The target here is a DUF2190 family protein from Castellaniella, and the binder is a 63-residue minibinder made of three helices.

Target sequence: MAIDYPQIAEGAHAAILDAGGPVTLIQPGASEYIPGQGMVTQPDIEHPCTGVVFDFGLHQSGAAFTAGSLIEAGDKQLYLSPEGVPAAIGPGFRVQAFGESFTVVSVKATAPAGVPVLYECQLRR

Starting binder: RSRKLRKLYRFLRRNSPDLLDFFIRLEDIIRYGEESGSEQSRRQARILEKIFEAFRKIIEKNI

Co-folded model of the target and the binder:
């Protein structure tokens, strides 16, 4: 193989760790309706990960981060090492990072040949 | 250095369009931060430049 994507993923982790630090992804627990009990929600699942948080530039408000997701004032961008990130990552996850809490609005995965090397998350709040 | 960057981008266009798109976006954000009067934007640009260089060095080993 001409490109060693696992090696790139390791390099991405190292660069992100050097620039940032620990973040916690919080995967929302599944909800289901149970006859006689109503809605029952399972506990959230915490995933320790590594990331760095940036602001979007003010000029980016109103532009799309992904198709169907516009950047709003105050949104943050998370660059996330693939280590520890669950395949289910997506809108509705929460992020605890650097003393703050955010909701994941959308996610861009960079996964050449099916090997995740980076996630970029649009964070809100 | 510019020549090596063009060679890298041609390689990525053929082999990993997702990484090419990422590098192009990083270059735009870095340039914006370098031209901005905001210290926060300049700090972000410096951090993103380190990430850019780390990725590039690994990829260039494989060209």
């Amino acid at each position: 193989m001409a490109i060693d994507y696992p090696q790139i993923a390791e390099g991405a982790h190292a660069a992100i760790l050097d620039a940032g630090g620990p973040v916690t992804l919080i995967q929302p627990g599944a909800s289901e309706y149970i006859p006689g009990q109503g809605m029952v929600t399972q506990p959230d699942i915490e995933h320790p990960c590594t990331g760095v948080v940036f602001d979007f530039g003010l000029h980016q408000s109103g532009a799309a981060f992904t198709a169907g997701s516009l950047i709003e004032a105050g949104d943050k961008q998370l660059y996330l090492s693939p280590e520890g990130v669950p395949a289910a990552i997506g809108p509705g996850f929460r992020v605890q990072a650097f003393g703050e809490s955010f909701t994941v609005v959308s996610v861009k995965a960079t996964a050449p040949a099916g090997v995740p090397v980076l996630y970029e998350c649009q964070l809100r709040r | 250095r510019s020549r090596k960057l063009r060679k890298l981008y041609r390689f990525l266009r053929r082999n990993s369009p997702d990484l090419l798109d990422f590098f192009i976006r990083l270059e735009d954000i870095i340039r914006y931060g370098e031209e901005s009067g905001s210290e926060q934007s300049r700090r972000q640009a410096r951090i993103l430049e380190k990430i850019f260089e780390a990725f590039r060095k690994i990829i260039e080993k494989n060209i």

All structures and binding outcomes below are computed by a model, not measured at the bench.

The first step is a swap on helix 2 of the binder, D18->E. D18->E is predicted to have essentially no effect on binding, so the parent stays as it is. In the parent, the binder's D18 only grazes T110 and A111 of the target. E18 makes the same light contacts and reaches P112 as well. Elsewhere, the binder's Q40 loses its H-bond to the target's D55, and Q44 no longer packs on D55. The likely reason for so little change is that the swap keeps the negative charge and adds just one carbon to the side chain.

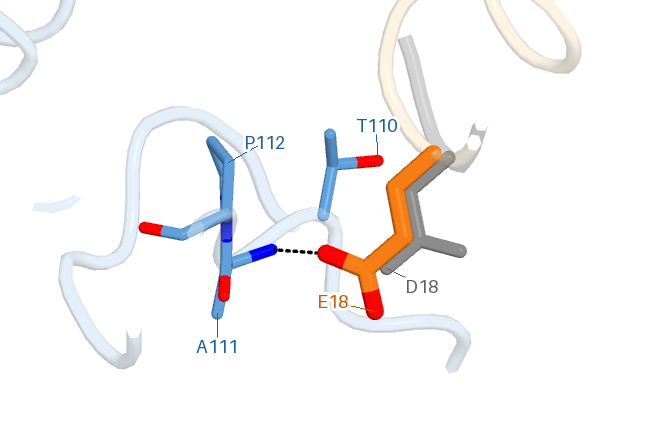
Close-up of D18->E, with the old side chain in gray, the new one in orange and the target's T110, A111 and P112 in blue. Dashes in these pictures mark polar contacts in a single prediction; a bond that most other predictions lack is treated as absent in the text.

Next comes a swap on helix 3, I51->R. Introducing I51->R into the binder is predicted to lower its affinity for the target, and the parent is kept. The binder's I51 packs on A19, a small residue in a target helix. The model doesn't place the arginine variant reliably, so there are no new contacts to read. A plausible reason is that a long, charged side chain is a poor replacement for a greasy one against alanine.

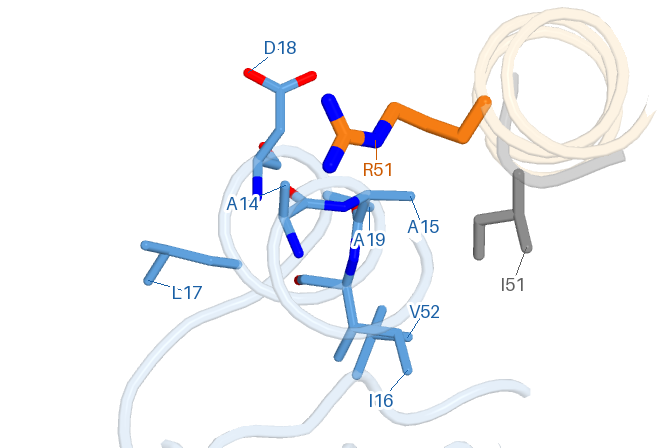
Close-up of I51->R laid onto the earlier design's pose, with the target's A14, A15, I16, L17, D18, A19 and V52.

Also on helix 3, the next swap is Q44->R. If the binder undergoes Q44->R, its complex with the target is expected to form about as readily, so the swap isn't carried forward. Q44 packs on F54 and D55 of the target. R44 still packs on F54, gives up D55, and H-bonds to the target's Q60 and Q77. Other contacts shift too: the binder's L19 trades T110 for Y5 and P112, S16 gains an H-bond to Y5, and both F22 and L26 lose their packing on Y79. My guess is that the new polar contacts and the lost packing roughly cancel.

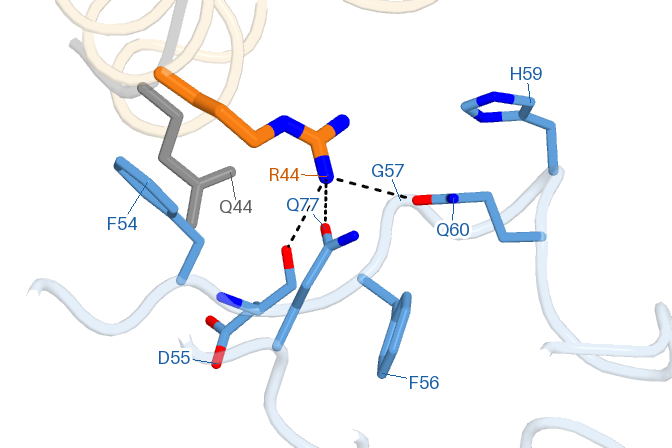
Close-up of Q44->R, with the target's F54, D55, F56, G57, H59, Q60 and Q77.

Further along helix 3 is I59->Y. Under I59->Y, the predicted affinity of this binder moves downward, and the parent stands. I59 packs on the target's I8. Y59 keeps that contact and adds I3, so the local picture looks richer, not poorer. The losses are elsewhere: N15's backbone H-bond to the target's Y5, L19's packing on T110 and F22's packing on Y79. The bulkier ring may be forcing the rest of the binder to adjust, though that's only an inference.

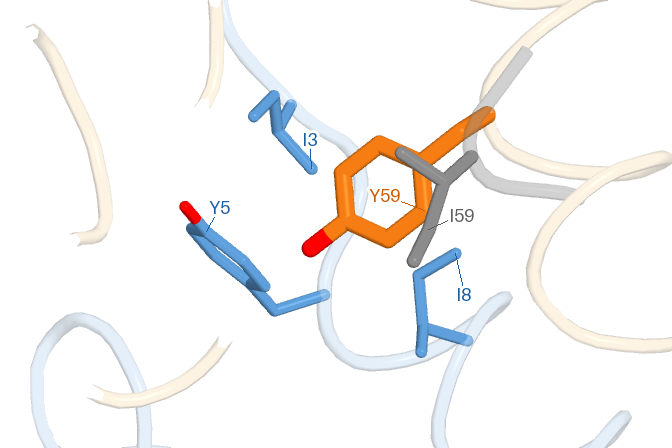
Close-up of I59->Y, with the target's I3, Y5 and I8.

Back on helix 2, the swap is L19->A. L19->A is predicted to weaken binding, so L19 stays. In the parent, L19 packs on the target's T110, while A19 barely reaches it. The binder does pick up an H-bond from D18 to the backbone of A111, a salt bridge from K50 to the target's D18, and packing of F55 on I8. It loses N15's backbone H-bond to Y5 and Q40's H-bond to D55, along with Q44's packing on D55. The simplest reading is that alanine is too small to replace leucine's greasy contact.

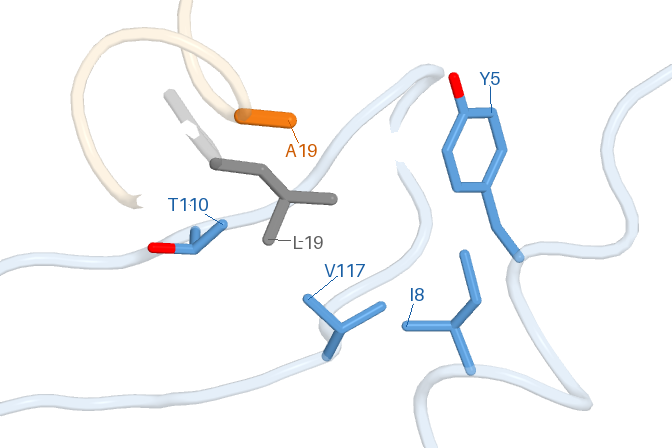
Close-up of L19->A, with the target's Y5, I8, T110 and V117.

The next step goes to helix 3 with I47->K. Introducing I47->K into the binder is predicted to raise its affinity for the target by a large margin, and this version becomes the new parent. I47 packs on A19 and F54 of the target. K47 keeps A19 and lets go of F54. Nearby, L48 stops packing on Y79, while L19 gains P112. On paper that isn't a richer interface, and the contacts don't explain a gain of this size.

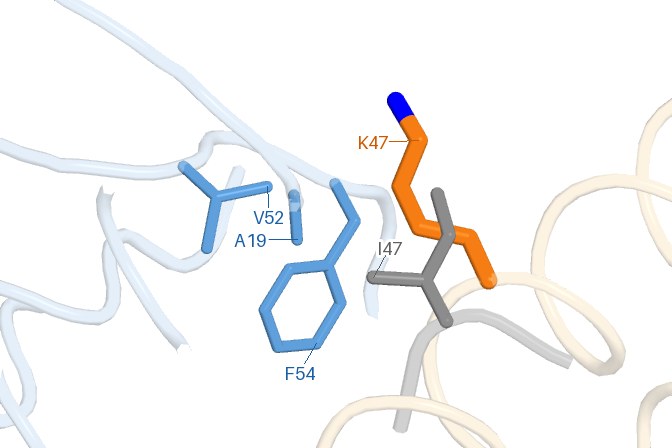
Close-up of I47->K, with the target's A19, V52 and F54.

With K47 in place, the next swap is L26->I on helix 2. If the binder undergoes L26->I, its complex with the target is predicted to form far less readily, so L26 is kept. Both L26 and I26 pack on the target's Y79, and two contacts even appear elsewhere: S16 on Y5 and L48 on Y79. The listed contacts therefore don't account for the large drop. Isoleucine has the same number of carbons as leucine but branches differently, so a strict shape requirement is possible.

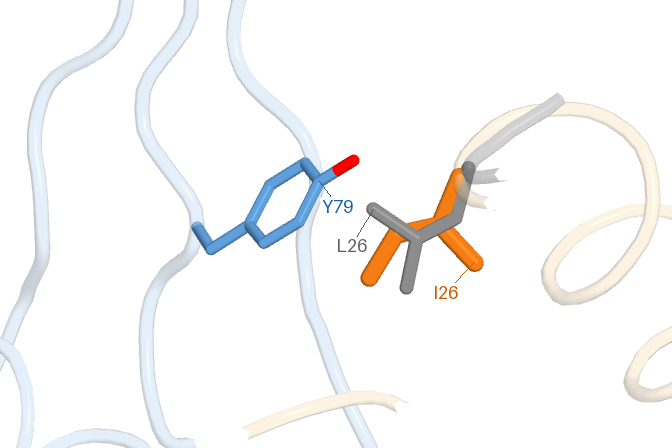
Close-up of L26->I, with the target's Y79.

Now a loop position, S38->R. Under S38->R, the predicted affinity of this binder doesn't really move, and the parent remains. S38 has no steady contact with the target, and R38 only brushes L58. Elsewhere, Y32 gains an H-bond to the backbone of L58, K47 packs on F54 and L48 packs on Y79. The likely reason for the flat result is that the side chain is hardly involved before or after.

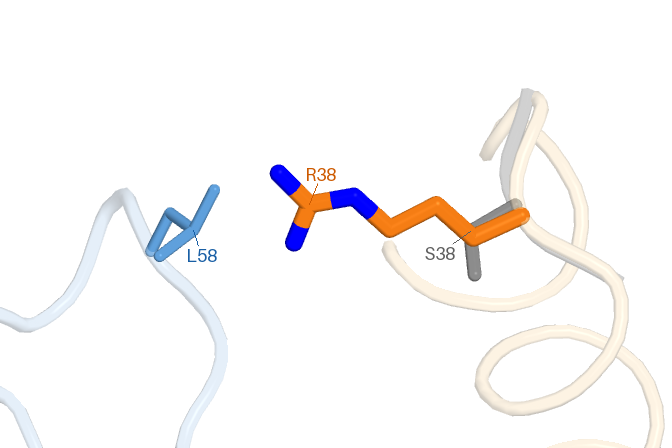
Close-up of S38->R, with the target's L58.

Near the end of helix 3 comes K61->G. K61->G is predicted to weaken binding, so it isn't kept. K61 makes only a slight contact with the target's Q7, and G61 makes no steady contact at all. That's a small loss at the interface. Glycine is also a poor helix former, so a less stable helix end could contribute, but the contacts can't show it.

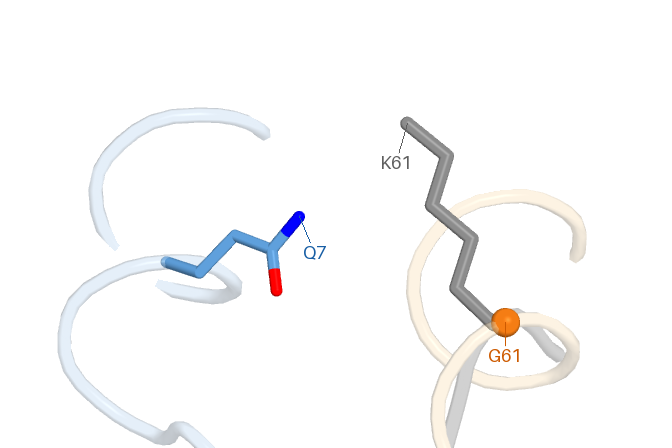
Close-up of K61->G, with the target's Q7.

The next step returns to position 26 on helix 2, this time with L26->Y. Introducing L26->Y into the binder is predicted to lower its affinity for the target sharply, and leucine stays. Y26 still packs on the target's Y79, and S16, K47 and L48 gain packing on Y5, F54 and Y79 respectively. Against that, D28 loses its H-bond to the target's H59, and Y32 loses its packing on G57 and L58. Tyrosine is much larger than leucine, so it may be disturbing its neighbors on helix 2.

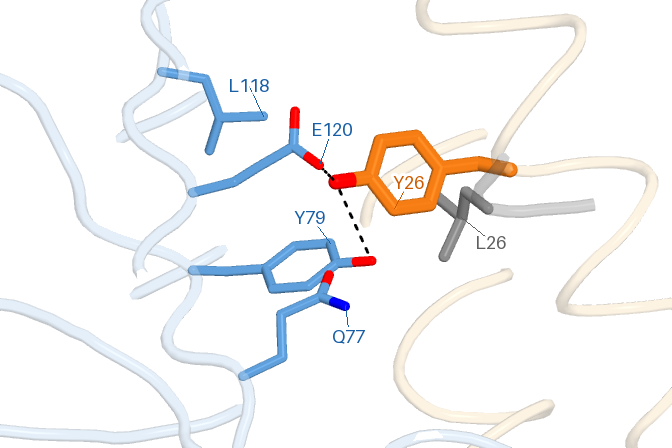
Close-up of L26->Y, with the target's Q77, Y79, L118 and E120.

On helix 3, the next swap is F55->L. If the binder undergoes F55->L, its complex with the target is predicted to form more readily, and L55 joins K47 in the new parent. F55 packs on A12 and A15 of the target. L55 keeps A12, while I51 now packs on A15. S16 also packs on Y5, and Y32 gains an H-bond to the backbone of L58. Perhaps the smaller greasy side chain simply suits these small alanines better.

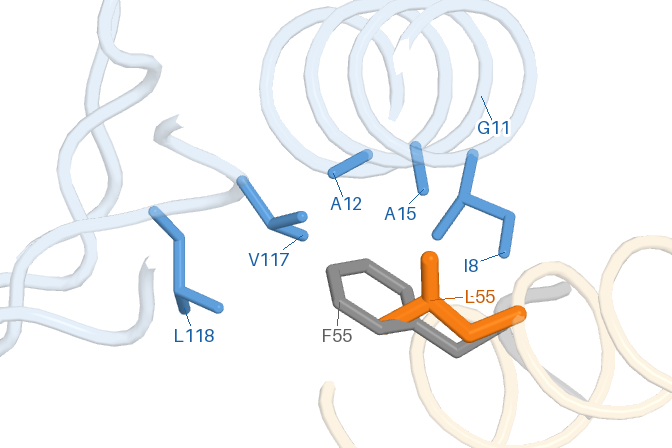
Close-up of F55->L, with the target's I8, G11, A12, A15, V117 and L118.

Helix 2 again, with F22->H. Under F22->H, the predicted affinity of this binder moves steeply downward, so F22 stays. F22 packs on Y79, L118 and E120 of the target. H22 keeps the first two and H-bonds to E120. Elsewhere, D18 loses its H-bond to the backbone of A111, L19 its packing on T110, and Y32 its packing on L58. A likely factor is that histidine is more polar than phenylalanine, and one H-bond doesn't make up for that.

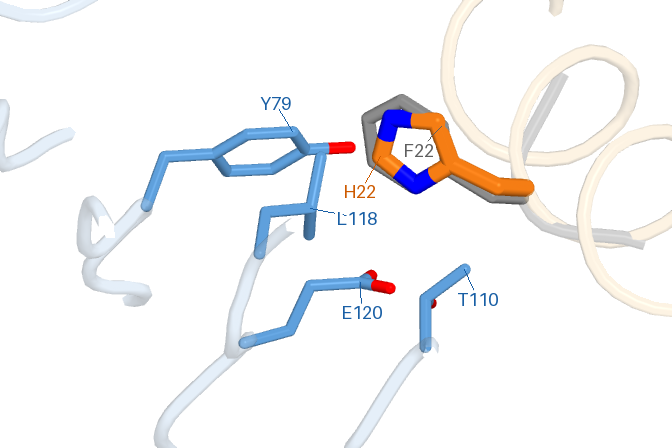
Close-up of F22->H, with the target's Y79, T110, L118 and E120.

The next step takes the loop between helices 1 and 2, with S16->V. S16->V is predicted to have next to no effect on binding, and the parent is unchanged. S16 both H-bonds to and packs on the target's Y5. V16 can't make that side-chain H-bond, but it packs on Y5 and P112. N15's backbone H-bond to Y5, D18's H-bond to the backbone of A111 and L19's packing on P112 also go. Extra greasy contact may be offsetting the lost polar ones.

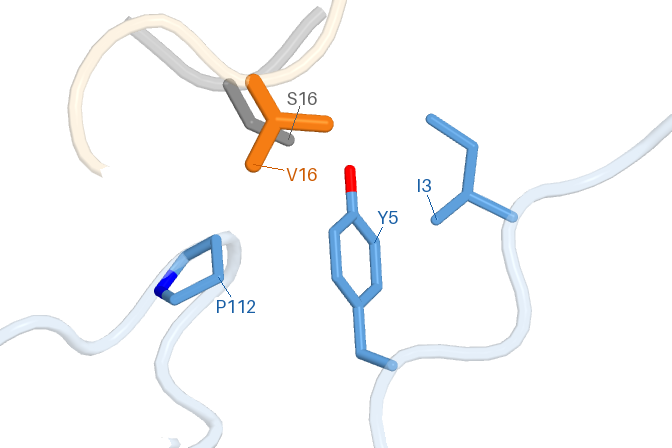
Close-up of S16->V, with the target's I3, Y5 and P112.

Position 19 on helix 2 comes up again with L19->E. Introducing L19->E into the binder is predicted to lower its affinity for the target strongly, so leucine is kept. L19 packs on T110 and P112 of the target. The glutamate variant has no reliable modelled placement, so its contacts can't be described. A charged side chain where a greasy one was packing is the probable problem.

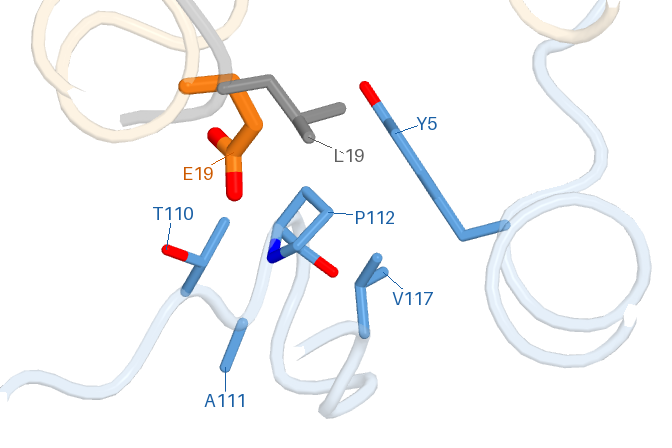
Close-up of L19->E, with the target's Y5, T110, A111, P112 and V117.

At the far end of helix 3, the swap is N62->Y. If the binder undergoes N62->Y, its complex with the target is predicted to form more readily, and Y62 is carried forward with K47 and L55. N62 packs on the target's I3 and H-bonds to the backbone of D4. Y62 keeps both, adds packing on M1, A2 and D4, and H-bonds to Q7. The only loss elsewhere is I29's packing on F54. A large aromatic side chain that can also H-bond probably uses this stretch of the target more fully.

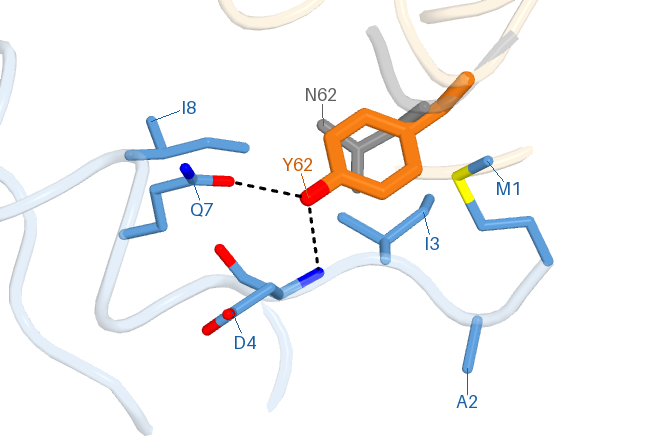
Close-up of N62->Y, with the target's M1, A2, I3, D4, Q7 and I8.

On this parent, D18->E is tried again. Under D18->E, the predicted affinity of this binder again stays about where it was, so D18 remains. D18 H-bonds to the backbone of the target's A111. E18 keeps that H-bond and also packs on T110 and A111. Keeping the same charge and the same H-bond probably explains the small effect.

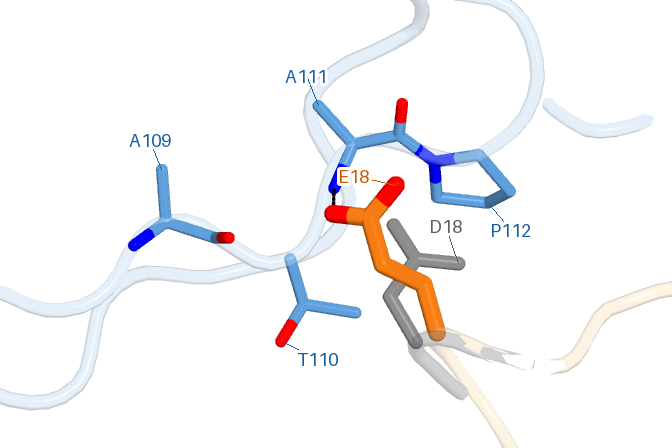
Close-up of D18->E on the later parent, with the target's A109, T110, A111 and P112.

That leaves the parent with I47->K, F55->L and N62->Y as the overall best, predicted to bind far better than the starting design.

Final binder: RSRKLRKLYRFLRRNSPDLLDFFIRLEDIIRYGEESGSEQSRRQARKLEKIFEALRKIIEKYI

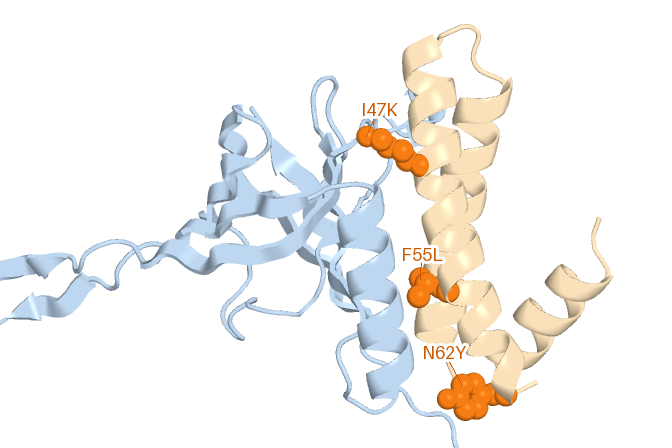
The whole final complex, with the target in pale blue, the binder in pale orange and the side chains that differ from the start as orange spheres.

So what does this target want? On helix 2, the predictions favor greasy side chains facing the target's strands. Keep leucine at 19, against T110 and P112: alanine and glutamate both do worse. Keep phenylalanine at 22, against Y79, L118 and E120, rather than histidine. Position 26 looks the fussiest, since isoleucine and tyrosine both cost a lot while still touching Y79. Leucine is the safe choice there, even if the contacts don't fully say why.

On helix 3, the target's A12, A15 and A19 favor modest greasy side chains: leucine over phenylalanine at 55, and isoleucine over arginine at 51. Isoleucine also beats tyrosine at 59, next to I8. Don't read this as "no charge anywhere on helix 3", because lysine at 47 gives a large predicted gain beside A19, for reasons the contacts leave open. At 62, the start of the target chain favors a big aromatic that can also H-bond. Avoid glycine at 61, though whether the lost side chain or a weaker helix is to blame isn't settled.

Positions 16, 18, 38 and 44 look tolerant of the swaps tried, so they're reasonable places to adjust other properties. The broader lesson is that more contacts don't guarantee a better prediction: Y59 gains one locally and does worse, while K47 loses one and does far better.